Student: The starting design is a 92-residue minibinder: GEIEVTAIFSNDPEENALIVFNKDKSGKFSSFFLYPLGDVDPEDVVKVRVFYLDDDTSKVELEYLEDGEIKTRTRIVDVNDPNFKMEPVLEY

Its target is a peptidase C39 domain-containing protein: MSLPIVHQTQPLPDACACTCLAMLSGQPAATIIDSYHAGYRDGSMSVFEIMDKLGICAEYAEGHTLHPGNLYLLYVASLNLRGVLHQVIADMREGSLVIFDPNKGRAGKSYYYYVGHEQLPPDPLAVQLTDWGVDARIVVAPALQFSIR

A model of the two together, with the target as the first chain:
């Protein structure tokens, strides 16, 4: 059975990727950042190399399509800086789309969410996600592996 | 030759544009630029195709709906044109 993702707020303005990886691995964002953020930002490590070290099995994916039963990393347009990319988790494992955005919880920062067409946004900073690019499809995360044992 | 790209709408309230990019298998950006849509409604965008022409230029074909018909708008994008060039930016 899939373990639910426990939300984490990015502790640094530029740590959306590492915070997503923290949520996927079930580890605190501070731990992932201490280990990998510098290498990710200077280009010495890719998100796929970090996932490999964390035991997150991921497949390269691209395009726009999200299939039910899957977990994804997405690129999205930043709501807080013009022309800048941001990363979020898209969780389709229970059939409906759920967005985990590391910006949620940052004071005064907008963040993405997803609800059906007839539902209202949860607060004034929430913005409905309508467009994205797929970065990766997550096959196995460490928390999911341990739950099978 | 045609470059495989991802295009997503920028969240810029003053200008409808696409953020167009690809990453190689290692996760590094190979192409990254902002493409203004002009009078094309983002909801009408069907597809973006990018073709490498030389070190400094690409051809961008925008497919979009107009009155139920697919139209194509073609532009040549130069990496030195400030309206199209965008450095890869850190994710935030």

How do they fit together?

Tutor: Binder Ile8, Ile19, Phe21, Phe29 and Phe32 gather around target Leu85. Binder Lys23 pairs with target Asp135, while the tail's Glu91 and Tyr92 reach target Tyr40 and His86, respectively. All structures and outcomes here are computed predictions about the interface, not measurements.

Student: How would the binder mutations Ile8→Tyr and Glu91→Leu change the interaction?

Tutor: They are predicted to weaken it greatly, leaving no reliable placement. Leucine cannot make glutamate's hydrogen bonds to target Tyr40 and Tyr75, and tyrosine may crowd isoleucine's spot by target Trp132.

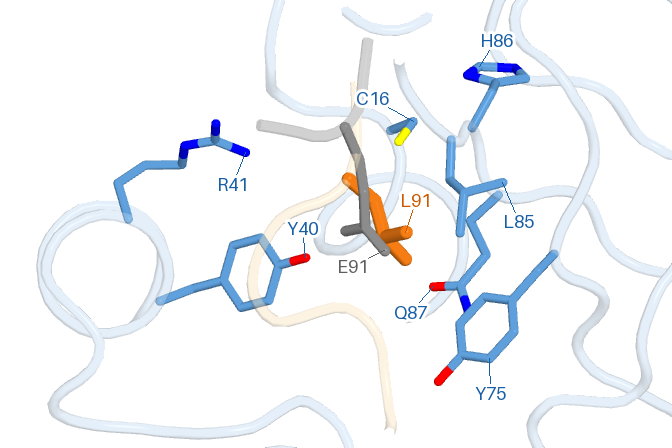
Glu91→Leu near target Tyr40 and Tyr75, with the old side chain gray, the new orange and target residues blue. The close-ups each come from a single predicted structure, whose polar contacts are dashed; the text follows the consensus of the predictions, so the two can differ.

Student: Would a Phe21→Leu, Glu91→His mutant lose grip?

Tutor: Yes, its predicted grip loosens sharply, and its position is uncertain. Leucine offers less surface than phenylalanine to target Tyr75 and Leu85, and histidine may not reproduce glutamate's hydrogen bonds.

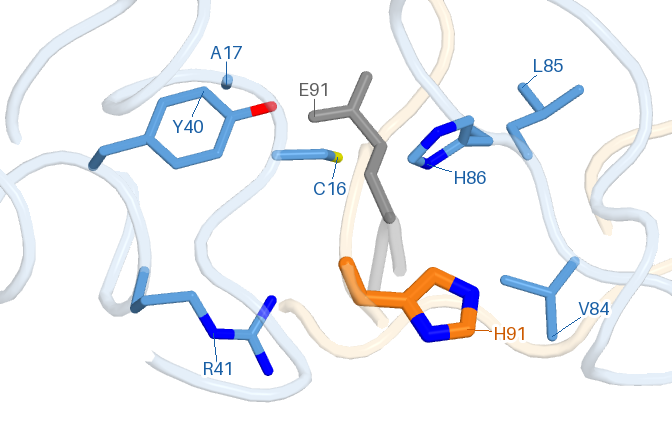
Glu91→His near target Tyr40, Arg41 and His86.

Student: Do Lys23→Ile and Glu91→Gln leave affinity intact?

Tutor: No, predicted affinity drops. No dependable complex emerges, but isoleucine cannot keep lysine's salt bridge to target Asp135, and glutamine removes the charge beside target Tyr40.

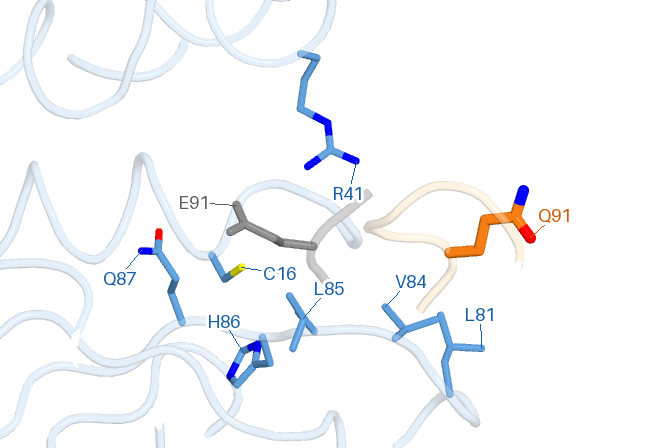
Glu91→Gln overlaid on the earlier pose, near target Arg41 and Gln87.

Student: What would Phe29→Val with Leu90→Glu do to the interaction?

Tutor: It is expected to weaken, with the docking unresolved. The old side chains lie against target Leu85 and Arg41, respectively, so lost packing is a possible cause.

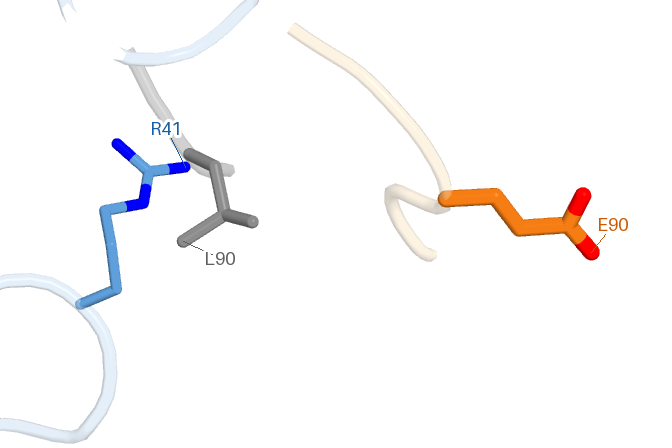
Leu90→Glu overlaid on the earlier pose, beside target Arg41.

Student: Would Phe32→Tyr with Leu90→Lys loosen the grip?

Tutor: No, the modelled grip tightens, making this our reference, the design that mutants build on and are compared with. Binder residue 32 moves from target Leu85 to Gly83, and residue 90 leaves target Arg41 to graze Gly83 and Val84. The binder shifts, its Thr6 gaining hydrogen bonds to target Glu62 and Gly63 while its Glu4 escapes that glutamate's like charge. This rearrangement may explain the gain.

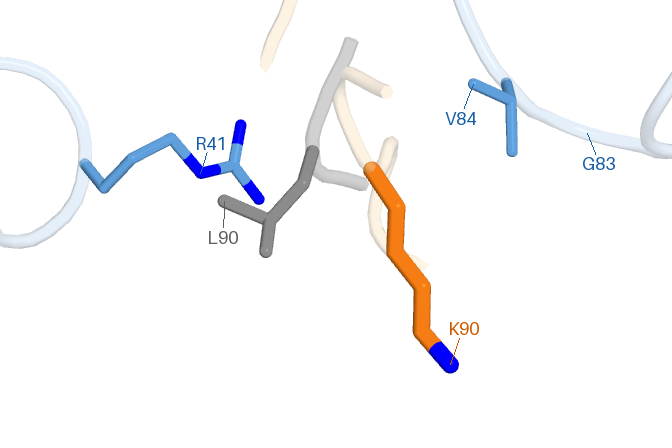
Leu90→Lys with target Arg41, Gly83 and Val84.

Student: Does affinity survive Phe9→Asn and Lys23→Tyr?

Tutor: No, computed affinity falls steeply, with no clear binding mode. In the reference, binder Phe9 rests on target Asp131 and binder Lys23 hydrogen-bonds to target Tyr60. The replacements may disturb either contact.

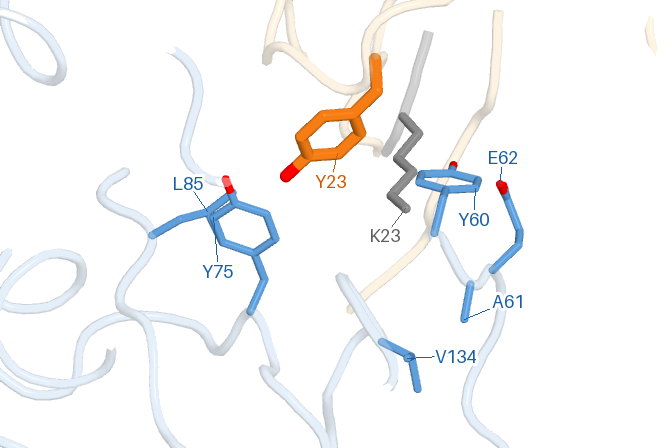
Lys23→Tyr overlaid on the earlier pose, near target Tyr60 and Glu62.

Student: How would Lys90→Glu and Glu91→Ile affect binding?

Tutor: Predicted binding becomes much weaker. Where lysine made little contact, Glu90 gains a salt bridge to target Arg41, and binder residue 91 keeps its backbone bond there. However, the binder shifts and its Thr6 loses both hydrogen bonds, perhaps outweighing the local gains.

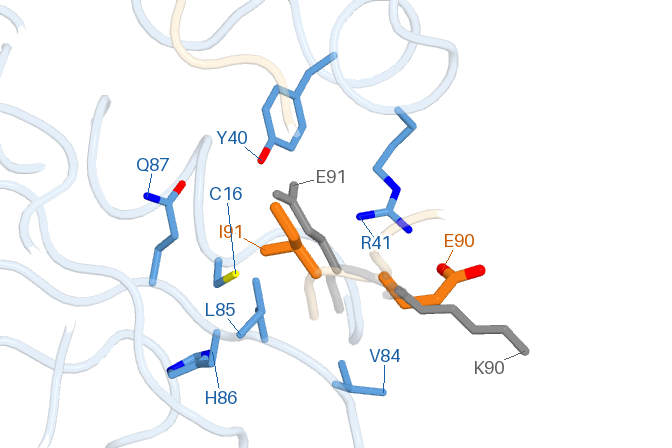
Lys90→Glu and Glu91→Ile near target Arg41 and Leu85.

Student: Would a Phe21→His, Lys90→Arg mutant lose its hold?

Tutor: Yes, its expected hold is far looser, without a trustworthy pose. Binder Phe21 covers target Ala77, Gly83, Val84 and Leu85, a nonpolar patch that probably suits histidine poorly. Arginine replaces a lysine making only glancing contact, but could contribute too.

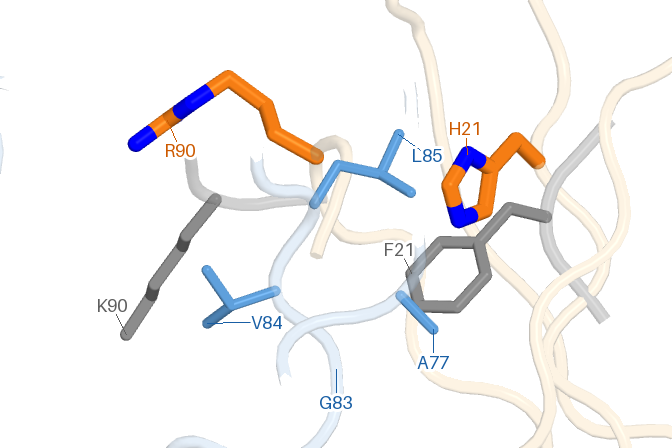
Phe21→His and Lys90→Arg overlaid on the earlier pose, near target Ala77 and Val84.

Student: Is affinity preserved with Phe9→His and Phe21→Tyr?

Tutor: No, it is predicted to drop. Binder residue 9 loses target Asp131. In a shifted pose, binder Tyr21 hydrogen-bonds to the target's Gly83 backbone but gives up Val84 and Leu85, suggesting that the new bond cannot repay the lost packing.

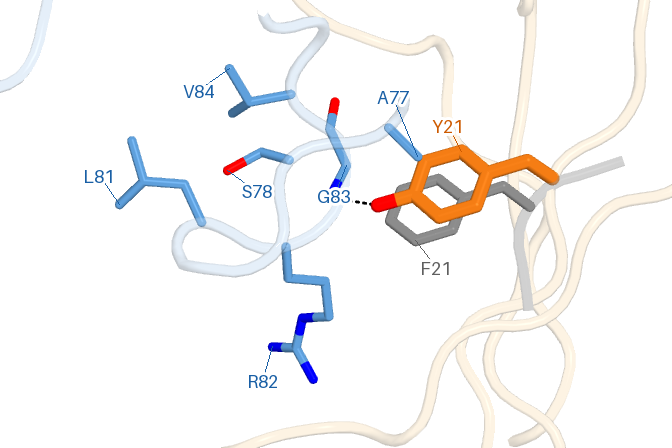
Phe21→Tyr near target Ala77 and Gly83, with the old binder overlaid on the new pose.

Student: How would Ile8→Met and Tyr92→Val alter the interaction?

Tutor: They weaken it greatly in the prediction, leaving the arrangement uncertain. Valine probably cannot span target Leu81 and Val84 as tyrosine does, and flexible methionine may fit target Tyr75 and Trp132 less snugly than isoleucine.

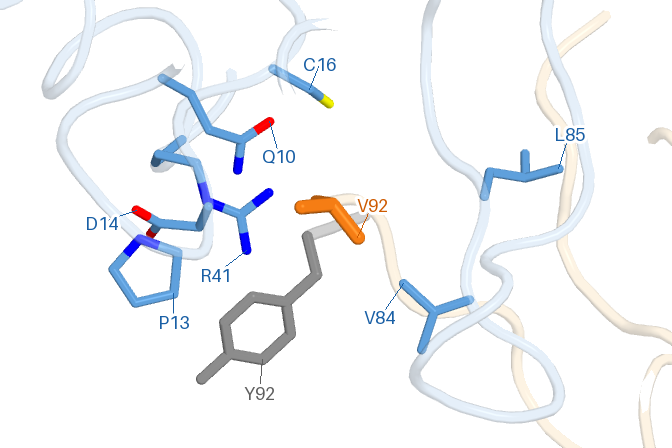
Tyr92→Val near target Pro13, Asp14 and Val84.

Student: Would Pro13→Ile with Val79→Lys cost any grip?

Tutor: No, predicted grip tightens, and this becomes the reference. Proline's contact with target Arg82 goes, and neither new residue steadily touches the target, so their contacts don't explain it. Elsewhere, binder Glu91 gains packing against target Tyr40, and binder Tyr92 a backbone hydrogen bond to target His86.

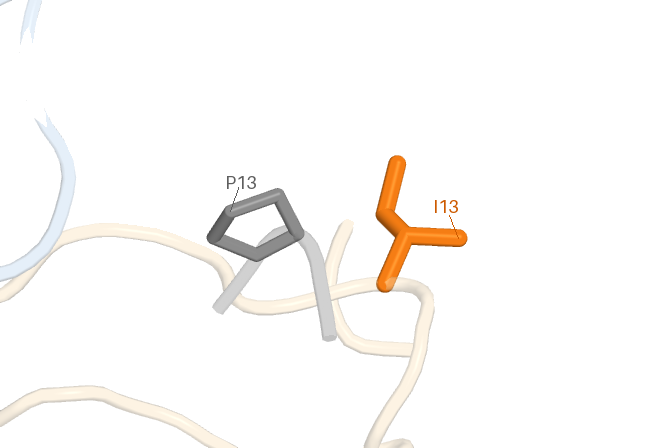
Pro13→Ile, with the old binder overlaid on the new pose and no target residue close enough to draw.

Student: Do Ala7→Tyr and Tyr92→Gly leave affinity intact?

Tutor: No, modelled affinity plunges. Binder residue 7 loses its backbone bond to target His64 and merely brushes Asp131. Glycine keeps the tail's backbone bonds but loses tyrosine's packing against target Asp14, Leu81 and Val84, suggesting the ring matters.

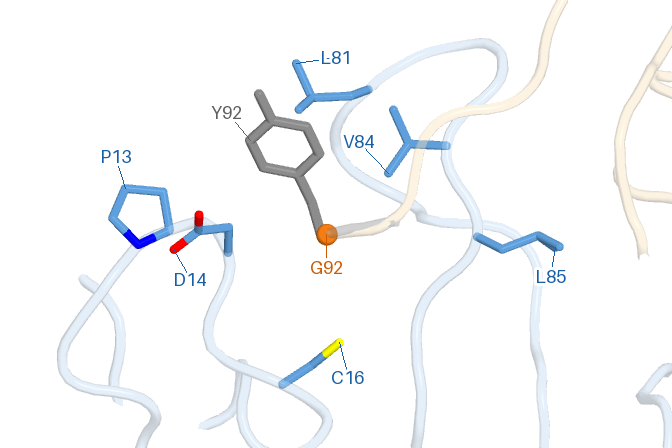
Tyr92→Gly near target Asp14, Leu81 and Val84.

Student: How would binding respond to Lys23→Ile and Glu91→Tyr?

Tutor: It is predicted to be far weaker, with no settled placement. Isoleucine cannot keep lysine's hydrogen bond to target Tyr60, and tyrosine may be too bulky for glutamate's place against target Cys16 and Tyr40.

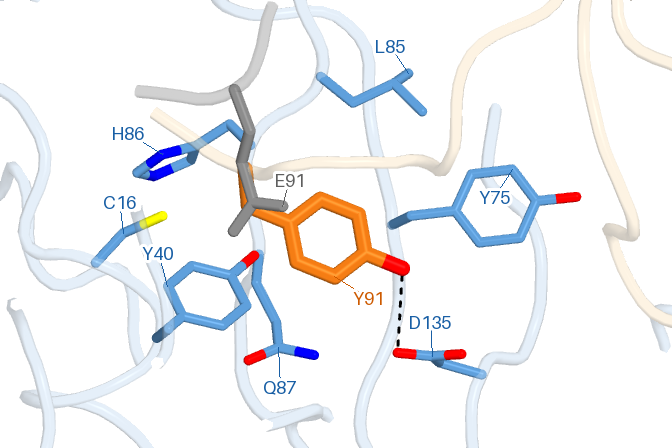
Glu91→Tyr near target Cys16 and Tyr40.

Student: Would an Ile8→Tyr, Tyr32→Ser mutant lose grip?

Tutor: Yes, its computed grip loosens severely, and no convincing complex forms. A ring may overfill isoleucine's site among target Tyr75, Val76 and Trp132, while serine may fall short of target Gly83, which binder Tyr32 touches.

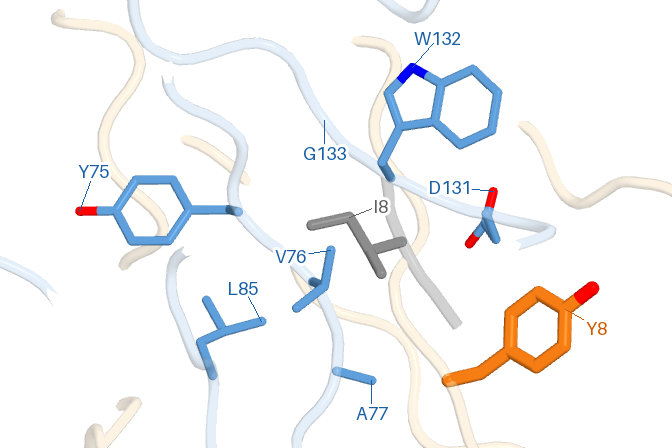
Ile8→Tyr overlaid on the earlier pose, near target Val76 and Trp132.

Student: Does affinity hold with Phe29→Val and Leu34→Phe?

Tutor: No, expected affinity drops. Valine still meets target Tyr75 and Leu85, and binder residue 34 skims target Arg82 either way. The cost may lie in the tail, where Lys90 and Glu91 lose hydrogen bonds to target Leu85 and Tyr40, respectively.

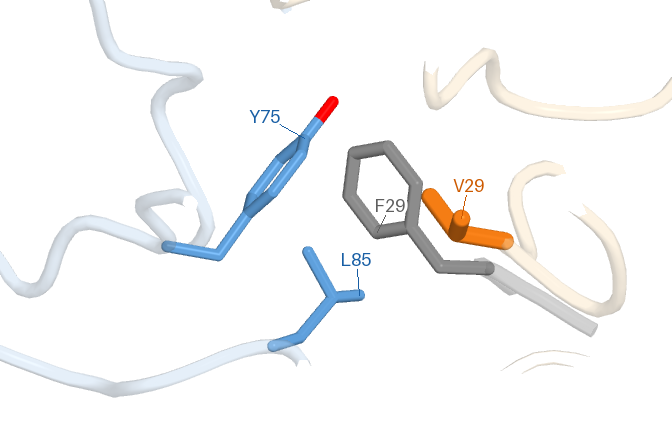
Phe29→Val beside target Tyr75 and Leu85.

Student: How would Phe29→Val with Lys90→Val change the interaction?

Tutor: The pair is predicted to strengthen it, giving a new reference. Binder Val29 keeps phenylalanine's partners, while Val90 retains the backbone bond to target Leu85 and adds nonpolar packing against target Val84. Binder Thr6 also gains a backbone bond to target Tyr75. Since Phe29→Val appears in both a loss and a gain, its accompanying mutation seems to matter.

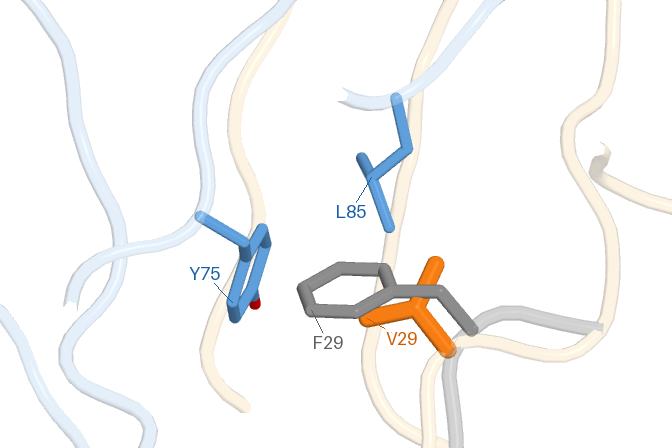
Phe29→Val with target Tyr75 and Leu85.

Student: Would Lys23→His and Glu91→Gln loosen the grip?

Tutor: Yes, predicted grip loosens greatly, leaving the pose in doubt. Histidine probably cannot reach all of lysine's hydrogen-bond partners: target Tyr60 and the backbones of Ala61 and Val134. Neutral glutamine may bond to target Tyr40 less well than glutamate.

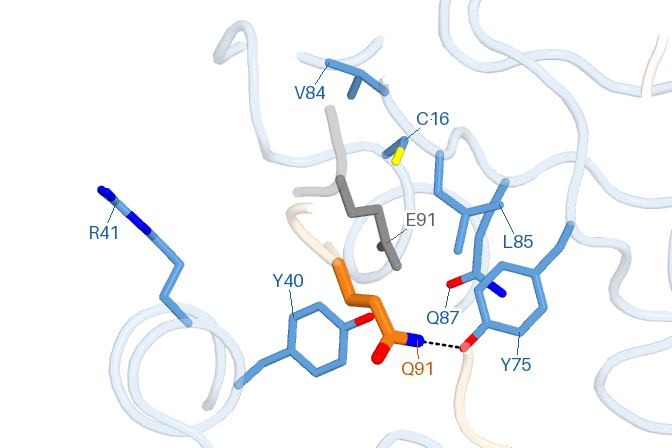
Glu91→Gln near target Cys16, Tyr40 and Gln87.

Student: Which design comes out best overall?

Tutor: The one carrying Pro13→Ile, Phe29→Val, Phe32→Tyr, Val79→Lys and Leu90→Val relative to the start. Its predicted binding is far better, and its interface is confidently modelled: GEIEVTAIFSNDIEENALIVFNKDKSGKVSSYFLYPLGDVDPEDVVKVRVFYLDDDTSKVELEYLEDGEIKTRTRIVDKNDPNFKMEPVVEY

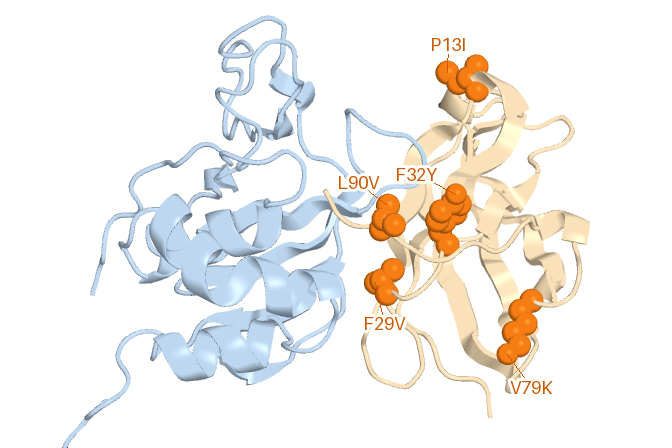
The final complex, with the target pale blue, the binder pale orange and side chains that differ from the start as orange spheres.

Student: What does this target want from a binder?

Tutor: The predictions favor nonpolar cover over the target surface around Tyr75, Val84, Leu85 and Trp132, supplied by binder Ile8, Phe21, Val29 and Val90. Alongside these, the rings of binder Phe9 and Tyr32 rest on target Asp131 and Gly83.

They also favor a long hydrogen-bond donor, binder Lys23, reaching target Tyr60, and an acceptor, binder Glu91, at target Tyr40. The tail does best bonded to the backbone of target Leu85 and ending in aromatic Tyr92.

They argue against replacing binder Lys23 or Glu91, putting a ring at position 8, making positions 9 or 21 more polar, or shrinking position 92. Mutants with glutamate at 90 also fare worse, even when it forms a salt bridge. Because every mutant carries two mutations, each single-position preference remains an inference.